Design review of a minibinder against a YbjN domain-containing protein

The starting design is a helical minibinder of 70 residues that rests its first and fourth helices on the target, a YbjN domain-containing protein from Alphaproteobacteria. All structures and binding effects described here are computed predictions, not laboratory measurements.

Target sequence: MLPRRAFFIGGNGMSTALDELETSLSNPIDMIESALDAQNWPVERLCEDELTITVTGDWCEHAMSVSWKDEMETLHLACAFRLTDEGQELETHKMADVHELLVRVNEQLLLGHFDLWREEQSVVFRHGLLLHAGGTSAEQWECLLQIAVETCERFYPAFHLLISGNMNPLDAMTASMFETHGEA

Starting design: MSFLLLLFLYLQFSGSDPESRERAREAAIERIDARFPGSSTDELIAEFDEALDAAPTKKAQLDYLIEKYR

Predicted complex (target, then binder):
């Protein structure tokens, strides 16, 4: 019996704090996988430390990954979409425009950021959460997945108009600004 | 602002409720007429609306727009 714990308001709070600390120091992928399954996300387990999810959006398919980096005590979310049709490479003369659009889109983001994975012909939304002593919850990760998909869906047309529509970066960015402001 | 961008903005707002669609239509006509005087904007919008009805996805609608107007 832990009588000292039971004698003050902090007694129950300390037991909860110890449980939360223990949870934050362990691999959280099992908990996240279970919660995503319960919410009917199409999650697949890639390995002990990684989940993959493929989501069909209104514009494109999004390849997602949730991974645990044990040495860093960090959960990492990636959500990618392709810039080109399969088998086509991103043209070299468009690279400066792609970089310009990335910078402008990233200026609008509160959570996460976009990177260009040129070898994959893809733009990737990334977000990392350091758990160190803090833990996380399945609800946070479901929200983060939704935000990632919504963000990718919001800006996909800008990248597509730039690449396939030959639109300059400023006009392409404008295509997403109305969506951003109009959907608050 | 390019012709393609104006039509894309119309595409985006035309999928909303009827009031939002009418506002988007009015805004598109105004902007296209101002930027491209002498165009048959009402006929353009009607042709575009037919193409939207024929396309199976939003991506297909966007690709039609790009192919025709880029």
């Amino acid at each position: 019996m832990l009588p000292r714990r039971a004698f003050f308001i902090g007694g129950n709070g300390m037991s909860t704090a110890l449980d939360e600390l223990e949870t934050s120091l362990s691999n959280p992928i099992d908990m996240i996988e279970s919660a995503l399954d319960a919410q009917n996300w199409p999650v697949e387990r890639l390995c002990e430390d990684e989940l993959t999810i493929t989501v069909t959006g209104d514009w494109c398919e999004h390849a997602m990954s949730v991974s645990w980096k044990d040495e860093m005590e960090t959960l990492h979310l990636a959500c990618a979409f392709r810039l080109t049709d399969e088998g086509q490479e991103l043209e070299t003369h468009k690279m400066a425009d792609v970089h310009e659009l990335l910078v402008r889109v990233n200026e609008q983001l509160l959570l996460g950021h976009f990177d260009l994975w040129r070898e994959e012909q893809s733009v990737v939304f990334r977000h990392g959460l350091l758990l160190h002593a803090g833990g996380t919850s399945a609800e946070q990760w479901e929200c983060l997945l939704q935000i990632a998909v919504e963000t990718c869906e919001r800006f996909y047309p800008a990248f597509h108009l730039l690449i396939s529509g030959n639109m300059n970066p400023l006009d392409a960015m404008t295509a997403s600004m109305f969506e951003t402001h109009g959907e608050a | 602002m390019s012709f393609l961008l104006l039509l894309f903005l119309y595409l985006q707002f035309s999928g909303s409720d009827p009031e939002s669609r009418e506002r988007a239509r009015e805004a598109a006509i105004e902007r296209i007429d101002a930027r491209f005087p002498g165009s048959s904007t009402d006929e353009l919008i009607a042709e575009f609306d037919e193409a939207l009805d024929a396309a199976p996805t939003k991506k297909a609608q966007l690709d039609y727009l790009i192919e025709k107007y880029r």

On binder helix 1, Leu4, Leu5 and Phe8 cover a largely nonpolar target surface that includes Pro157, Leu161, Met167 and Ala175, while Leu9 and Phe13 meet target Phe178. Binder helix 4 runs from target Asp58 and Trp59 past His160 to Gly165. Binder Asp63 hydrogen-bonds to target His160, and binder Arg70 to the backbone of target Ser164. Each mutant is built on, and compared with, the parent sequence, meaning the best design so far.

Mutant 1. Leu4→Ile/Lys59→Glu alters both helices. In the parent, Leu4 lies against target Leu161, Gly165 and Met167, and Lys59 against target Tyr156 and His160. The variant should bind the target far less tightly than the parent sequence. No reliable pose emerges. Glutamate may be repelled by the nearby acidic target residues, and β-branched isoleucine may fit poorly, but the pair does not separate these effects.

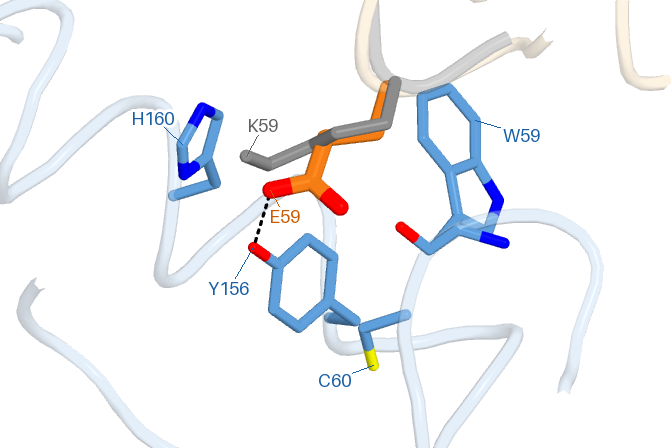
Lys59→Glu beside target Trp59, Tyr156 and His160, with the old side chain gray, the new one orange and target residues blue. Throughout, dashed lines are the polar contacts of just the one model drawn; the description keeps to bonds found in a majority of the models.

Mutant 2. Arg31→Phe replaces a helix 2 residue that has no consistent contact with the target. The prediction for this mutation is weakened binding. Phe31 also stays clear of the target, while on helix 4, Lys59 trades target His160 for Trp59 and Ile66 loses target His160 and Leu161. Any effect is presumably indirect, as the contacts at position 31 do not explain it.

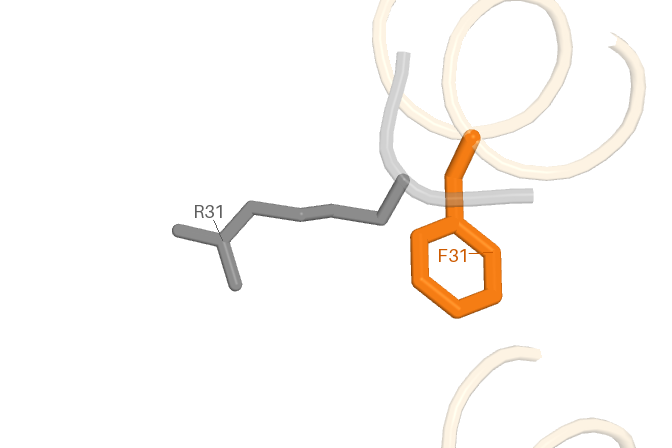
Arg31→Phe, with no target residue near enough to draw.

Mutant 3. Leu5→Asn changes the helix 1 residue that covers target Met167, Asp171, Thr174 and Ala175. Introduced into this binder, it is a predicted setback for binding. Asn5 holds no lasting contact, the binder shifts, and its Leu4 leaves target Leu161 and Met167. A short polar amide is probably a poor substitute for the hydrocarbon surface that leucine lays over this patch.

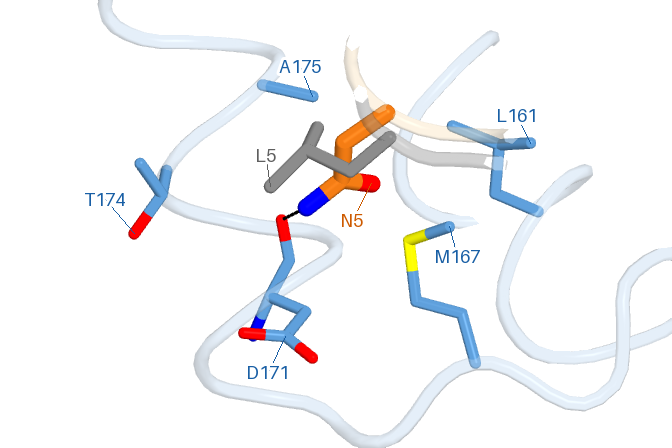
Leu5→Asn with target Met167, Asp171, Thr174 and Ala175.

Mutant 4. Leu62→Phe enlarges a helix 4 residue seated among target Trp59, His160 and Leu161. When it is introduced into the parent sequence, predicted binding declines sharply. The complex has no dependable pose from which to read new contacts. The likeliest reason is steric: a space bounded by these bulky side chains may accept leucine but not a rigid ring.

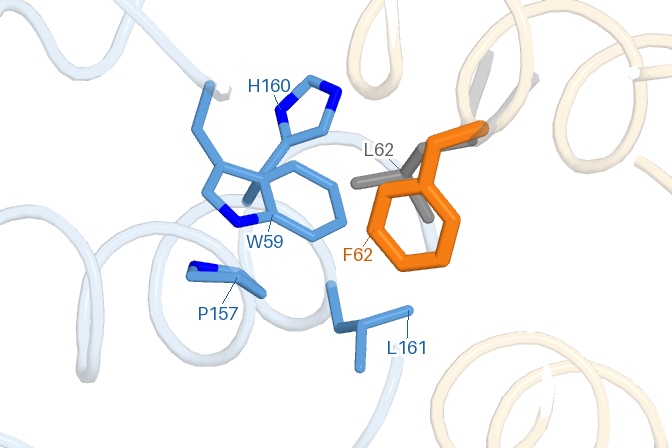
Leu62→Phe among target Trp59, Pro157, His160 and Leu161.

Mutant 5. Leu4→Phe puts a ring where leucine meets target Leu161, Gly165 and Met167. This variant should bind less tightly than the parent sequence. Phe4 keeps Met167 but moves over to target Asp171 and Ala175, and the pose changes with it. Binder Phe8 loses target Trp59, and binder Phe13 loses target Phe178. The ring seems too large for the original spot, displacing the rest of helix 1.

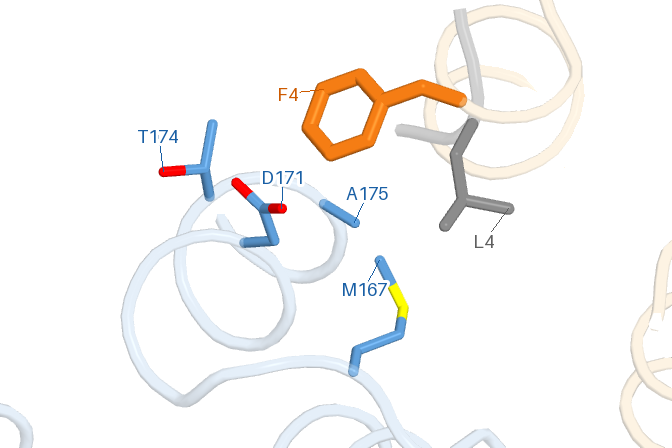
Leu4→Phe with target Met167, Asp171, Thr174 and Ala175, the old binder overlaid on the new pose.

Mutant 6. Leu9→Gln/Ile66→Leu changes a residue touching target Phe178 and another spanning target His160, Leu161, Ser164 and Gly165. For this pair, the computed call is weaker binding. Gln9 still reaches Phe178, but Leu66 keeps only Ser164 and Gly165. Binder Lys58 gains a backbone hydrogen bond to target Asp58, while binder Leu4 and Leu5 lose part of their packing. Looser nonpolar contact is a plausible cause, though neither mutation can be singled out.

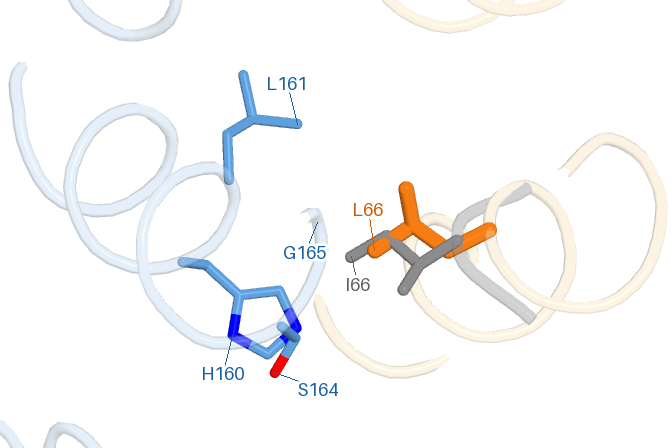
Ile66→Leu with target His160, Leu161, Ser164 and Gly165.

Mutant 7. Leu5→Phe/Lys59→Arg replaces the leucine on target Met167, Asp171, Thr174 and Ala175 and the lysine on target Tyr156 and His160. Introduced into this binder, the pair is a predicted improvement, and it becomes the parent sequence. Phe5 covers the same patch with a broader face. Arg59 forms a salt bridge with target Asp85 and hydrogen-bonds to Tyr156 and His160, although binder Phe8 loses target Trp59. Fuller packing, the new polar bonds or both could account for the gain.

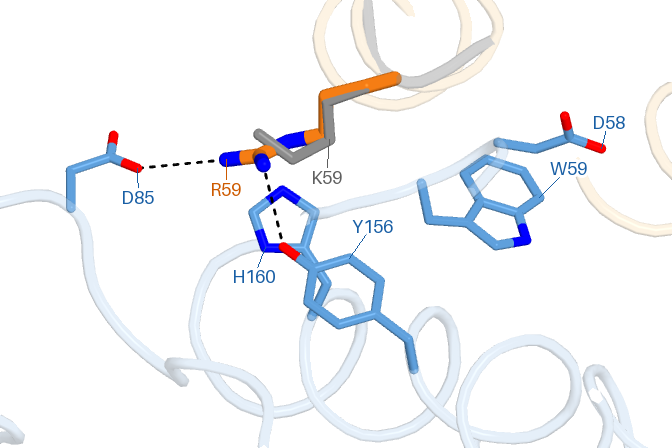
Lys59→Arg with target Asp85, Tyr156 and His160.

Mutant 8. Phe8→Met/Lys58→Met replaces the ring on target Pro157, Leu161 and Ala175 and the lysine beside target Asp58 and Trp59. When both enter the parent sequence, modelled binding falls steeply. Met58 retains its neighbours, but Met8 touches only Ala175. The binder moves, and its Phe5 comes off target Met167 and Asp171. Losing the ring's bulk, or the positive charge near Asp58, could be responsible.

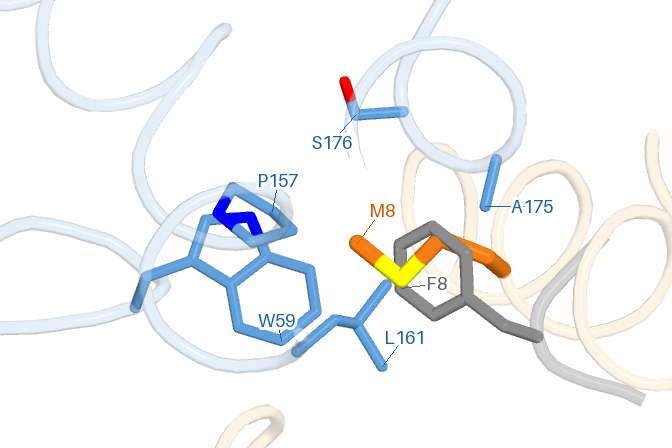
Phe8→Met with target Pro157, Leu161 and Ala175.

Mutant 9. Arg31→Phe is now made in a parent where the arginine hydrogen-bonds to the backbone of target Ala184. The variant should bind less tightly than the parent sequence. Phe31 finds no stable partner and the pose shifts, with binder Leu4 leaving target Leu161 and Gly165 even as binder Lys58 forms a salt bridge with target Asp58. The lost hydrogen bond may contribute, but mutant 2 suffers without having one to lose, so an indirect effect remains likely.

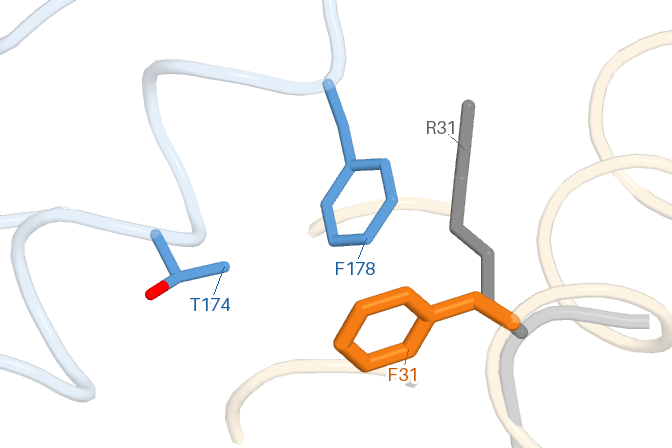
Arg31→Phe with target Thr174 and Phe178, the old binder overlaid on the new pose.

Mutant 10. Arg59→Lys restores the starting residue where arginine bonds to target Asp85, Tyr156 and His160. The prediction here is essentially unchanged binding, and the parent keeps Arg59. Lys59 also makes the salt bridge with Asp85, and rests against Tyr156 and His160 without the hydrogen bonds. Either positive side chain appears to serve. Since this mutant differs from the start only by Phe5, that ring probably supplies most of the gain in mutant 7.

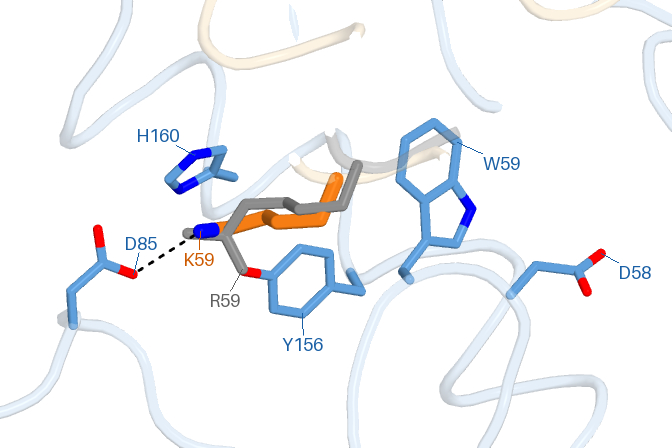
Arg59→Lys with target Asp85, Tyr156 and His160.

Mutant 11. Ser2→Met lengthens a loop residue just before helix 1 that only grazes target Met167. Introduced into this binder, it is predicted to be a major setback. Met2 makes no steady contact. Binder Lys58 gains a salt bridge with target Asp58, but binder Leu4 and Arg70 lose target Gly165, and binder Ile66 loses target His160. Serine often caps the start of a helix and may do so here, though the contacts alone do not explain so large a drop.

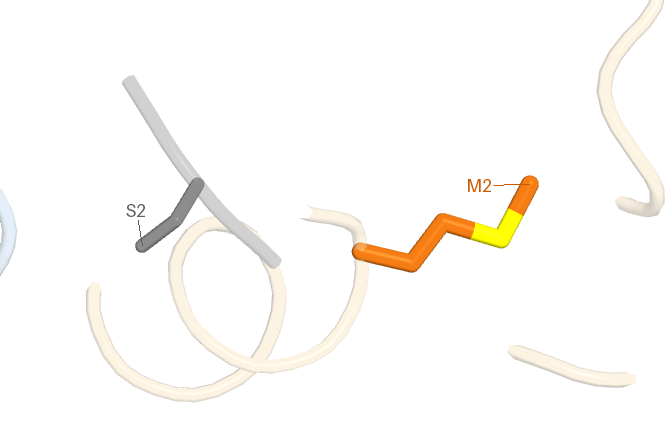
Ser2→Met, the old binder overlaid on the new pose, with no target residue in drawing range.

Mutant 12. Arg59→Glu reverses the charge of the residue that pairs with target Asp85 and hydrogen-bonds to target Tyr156 and His160. When it is introduced into the parent sequence, predicted binding declines greatly. No credible pose is found. A carboxylate near target Asp85 and Asp58 would be expected to turn attraction into repulsion, which suggests that Glu59 could also be enough to explain mutant 1.

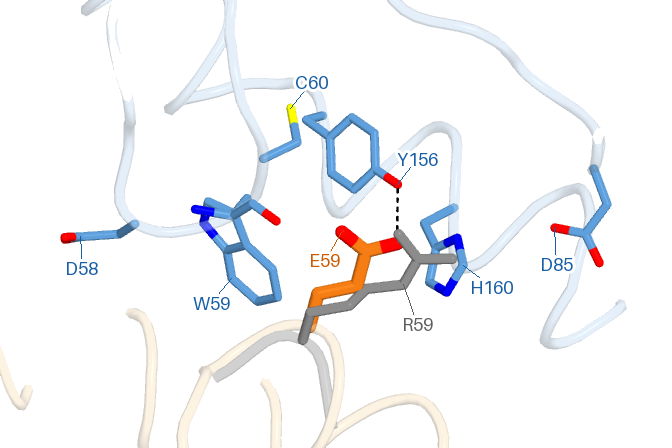
Arg59→Glu with target Asp58, Asp85, Tyr156 and His160.

Mutant 13. Arg31→Lys/Lys58→Met alters the arginine bonded to the backbone of target Ala184 and the lysine against target Asp58 and Trp59. This variant should bind much less tightly than the parent sequence. Lys31 just brushes target Glu179, and Met58 keeps the lysine's neighbours. The binder slips, loosening its Leu4, Phe5 and Phe13. Met58 is shared with mutant 8, which casts suspicion on removing the charge beside Asp58, but it is never tested alone.

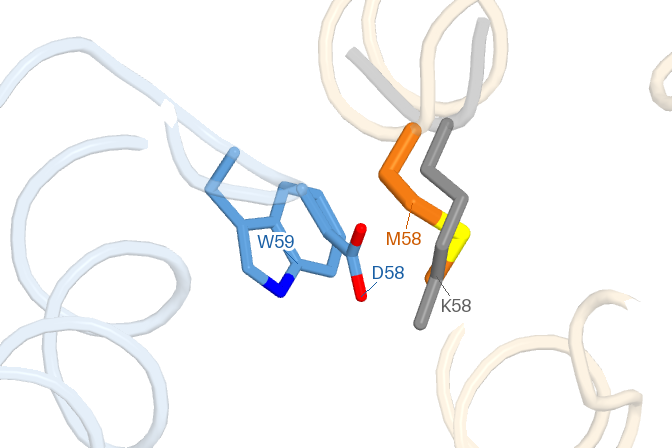
Lys58→Met with target Asp58 and Trp59.

Mutant 14. Phe13→Ile removes a helix 1 ring that lies against target Phe178. The computed call is binding about equal to the parent's, so the mutation is not carried forward. Ile13 meets target Thr180 instead, binder Phe8 regains target Trp59, and binder Gln12 hydrogen-bonds to the backbone of target Ala175. The contact between the two rings seems dispensable, or is offset by these gains.

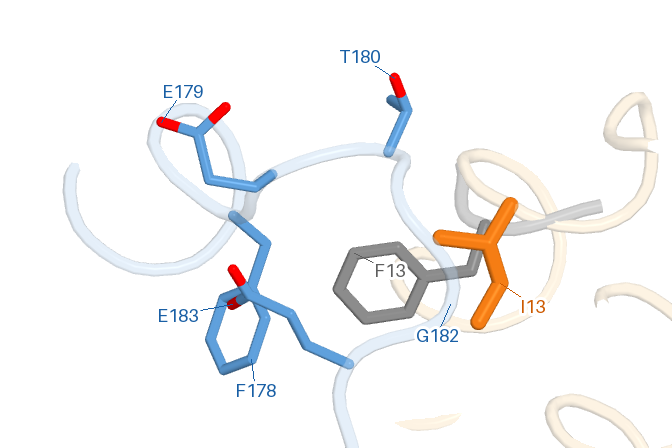
Phe13→Ile with target Phe178, Glu179 and Thr180.

Mutant 15. Phe5→Trp/Leu62→Val enlarges the ring on target Met167, Asp171, Thr174 and Ala175 and shortens the residue on target Trp59, Pro157, His160 and Leu161. Introduced into this binder, the pair is a severe setback for predicted binding. Trp5 has no settled contact and Val62 keeps only Trp59. In the altered pose, binder Arg31 reaches target Phe178, but binder Arg59 loses its hydrogen bond to His160. Tryptophan may be too large, valine too small, or both.

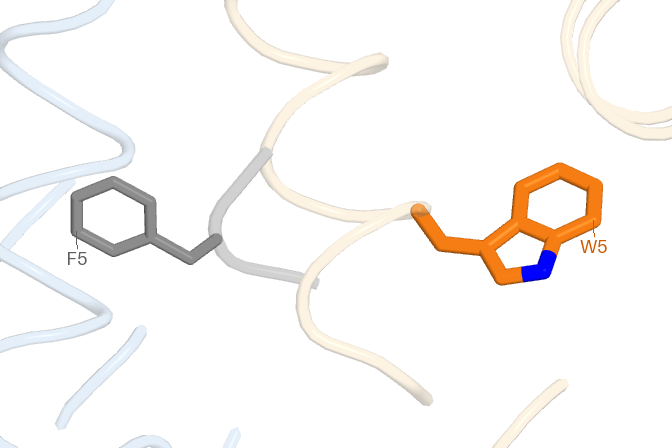
Phe5→Trp, the old binder overlaid on the new pose, with no target residue close enough to show.

Mutant 16. Ser2→Arg places a long, charged side chain where serine skims target Met167. When it is introduced into the parent sequence, modelled binding drops markedly. Arg2 does not engage the target, and helix 1 repositions: its Leu4 trades target Leu161 and Gly165 for Asp171, and its Phe5 loses Met167. With methionine and arginine faring alike, the cause is more likely added size or the loss of serine's local role than charge.

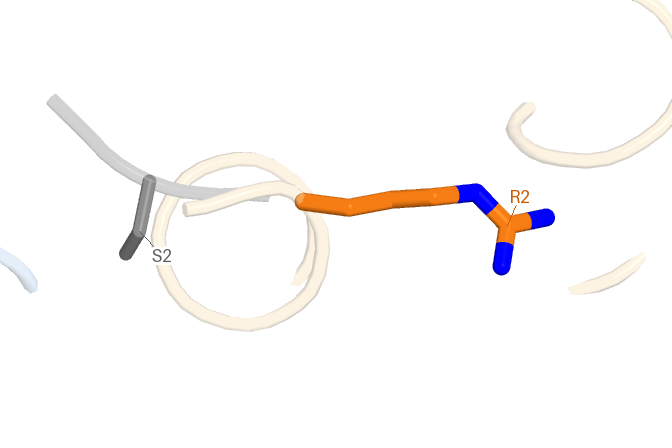
Ser2→Arg, the old binder overlaid on the new pose, with no target residue near enough to appear.

Mutant 17. Phe13→Gln puts a polar amide in place of the ring against target Phe178. The variant should bind more tightly than the parent sequence, and it becomes the new parent. Gln13 only lightly touches target Phe178 and His181, while binder Leu11 gains target Trp59. Given that isoleucine is neutral here, this position may be an exposed edge that needs no hydrophobic group. Glutamine might let helix 1 settle better, but its own contacts do not explain the gain.

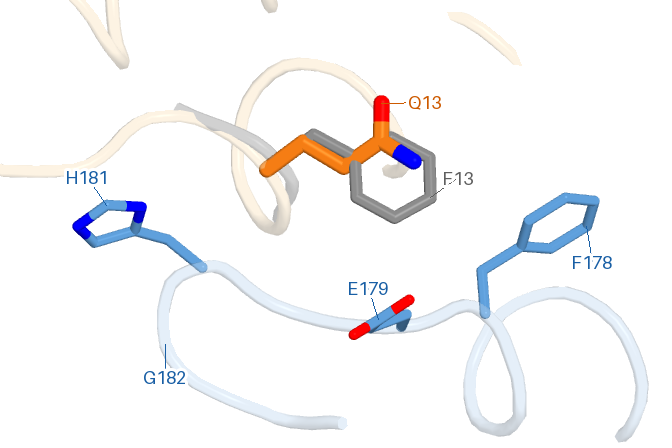
Phe13→Gln with target Phe178, Glu179 and His181.

The best design overall is mutant 17, which carries Leu5→Phe/Phe13→Gln/Lys59→Arg and has a confidently predicted interface.

Final design: MSFLFLLFLYLQQSGSDPESRERAREAAIERIDARFPGSSTDELIAEFDEALDAAPTKRAQLDYLIEKYR

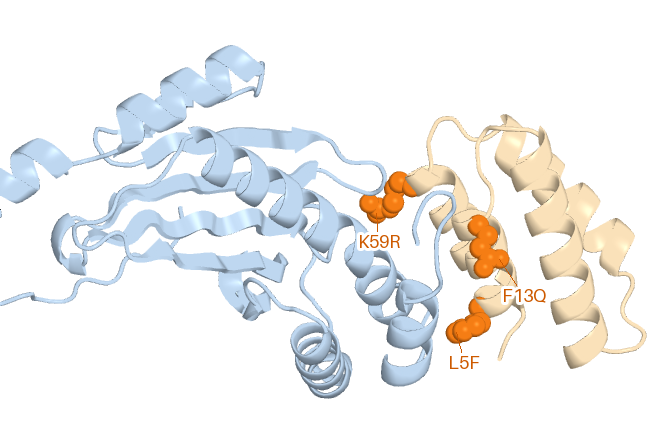
The final complex, with the target pale blue, the binder pale orange and the side chains that differ from the start as orange spheres.

The predictions favor a closely fitted nonpolar core against this target. Binder position 5 does best with phenylalanine, which in the final model spans target Met167, Asp171, Thr174, Ala175 and Phe178. Leucine is preferred to phenylalanine at position 4, against target Leu161 and Gly165, and at position 62, against target Trp59 and His160. Binder Phe8, Leu9 and Ile66 complete the core and are worth keeping, although they are changed only in pairs.

Around that core, the predictions favor arginine or lysine at binder position 59, near target Tyr156, His160 and Asp85, although the Asp85 salt bridge is not a steady feature of the final model. Glutamine suits position 13, and lysine is the safer choice at 58, beside target Asp58. The hydrogen bonds from binder Asp63 to target His160 and from binder Arg70 to the backbone of target Ser164 persist but are untested. The models argue against an acid at 59, a small polar residue at 5, and rings at 4, 31 or 62. They also disfavor long side chains in place of binder Ser2, which matters despite having almost no contact with the target.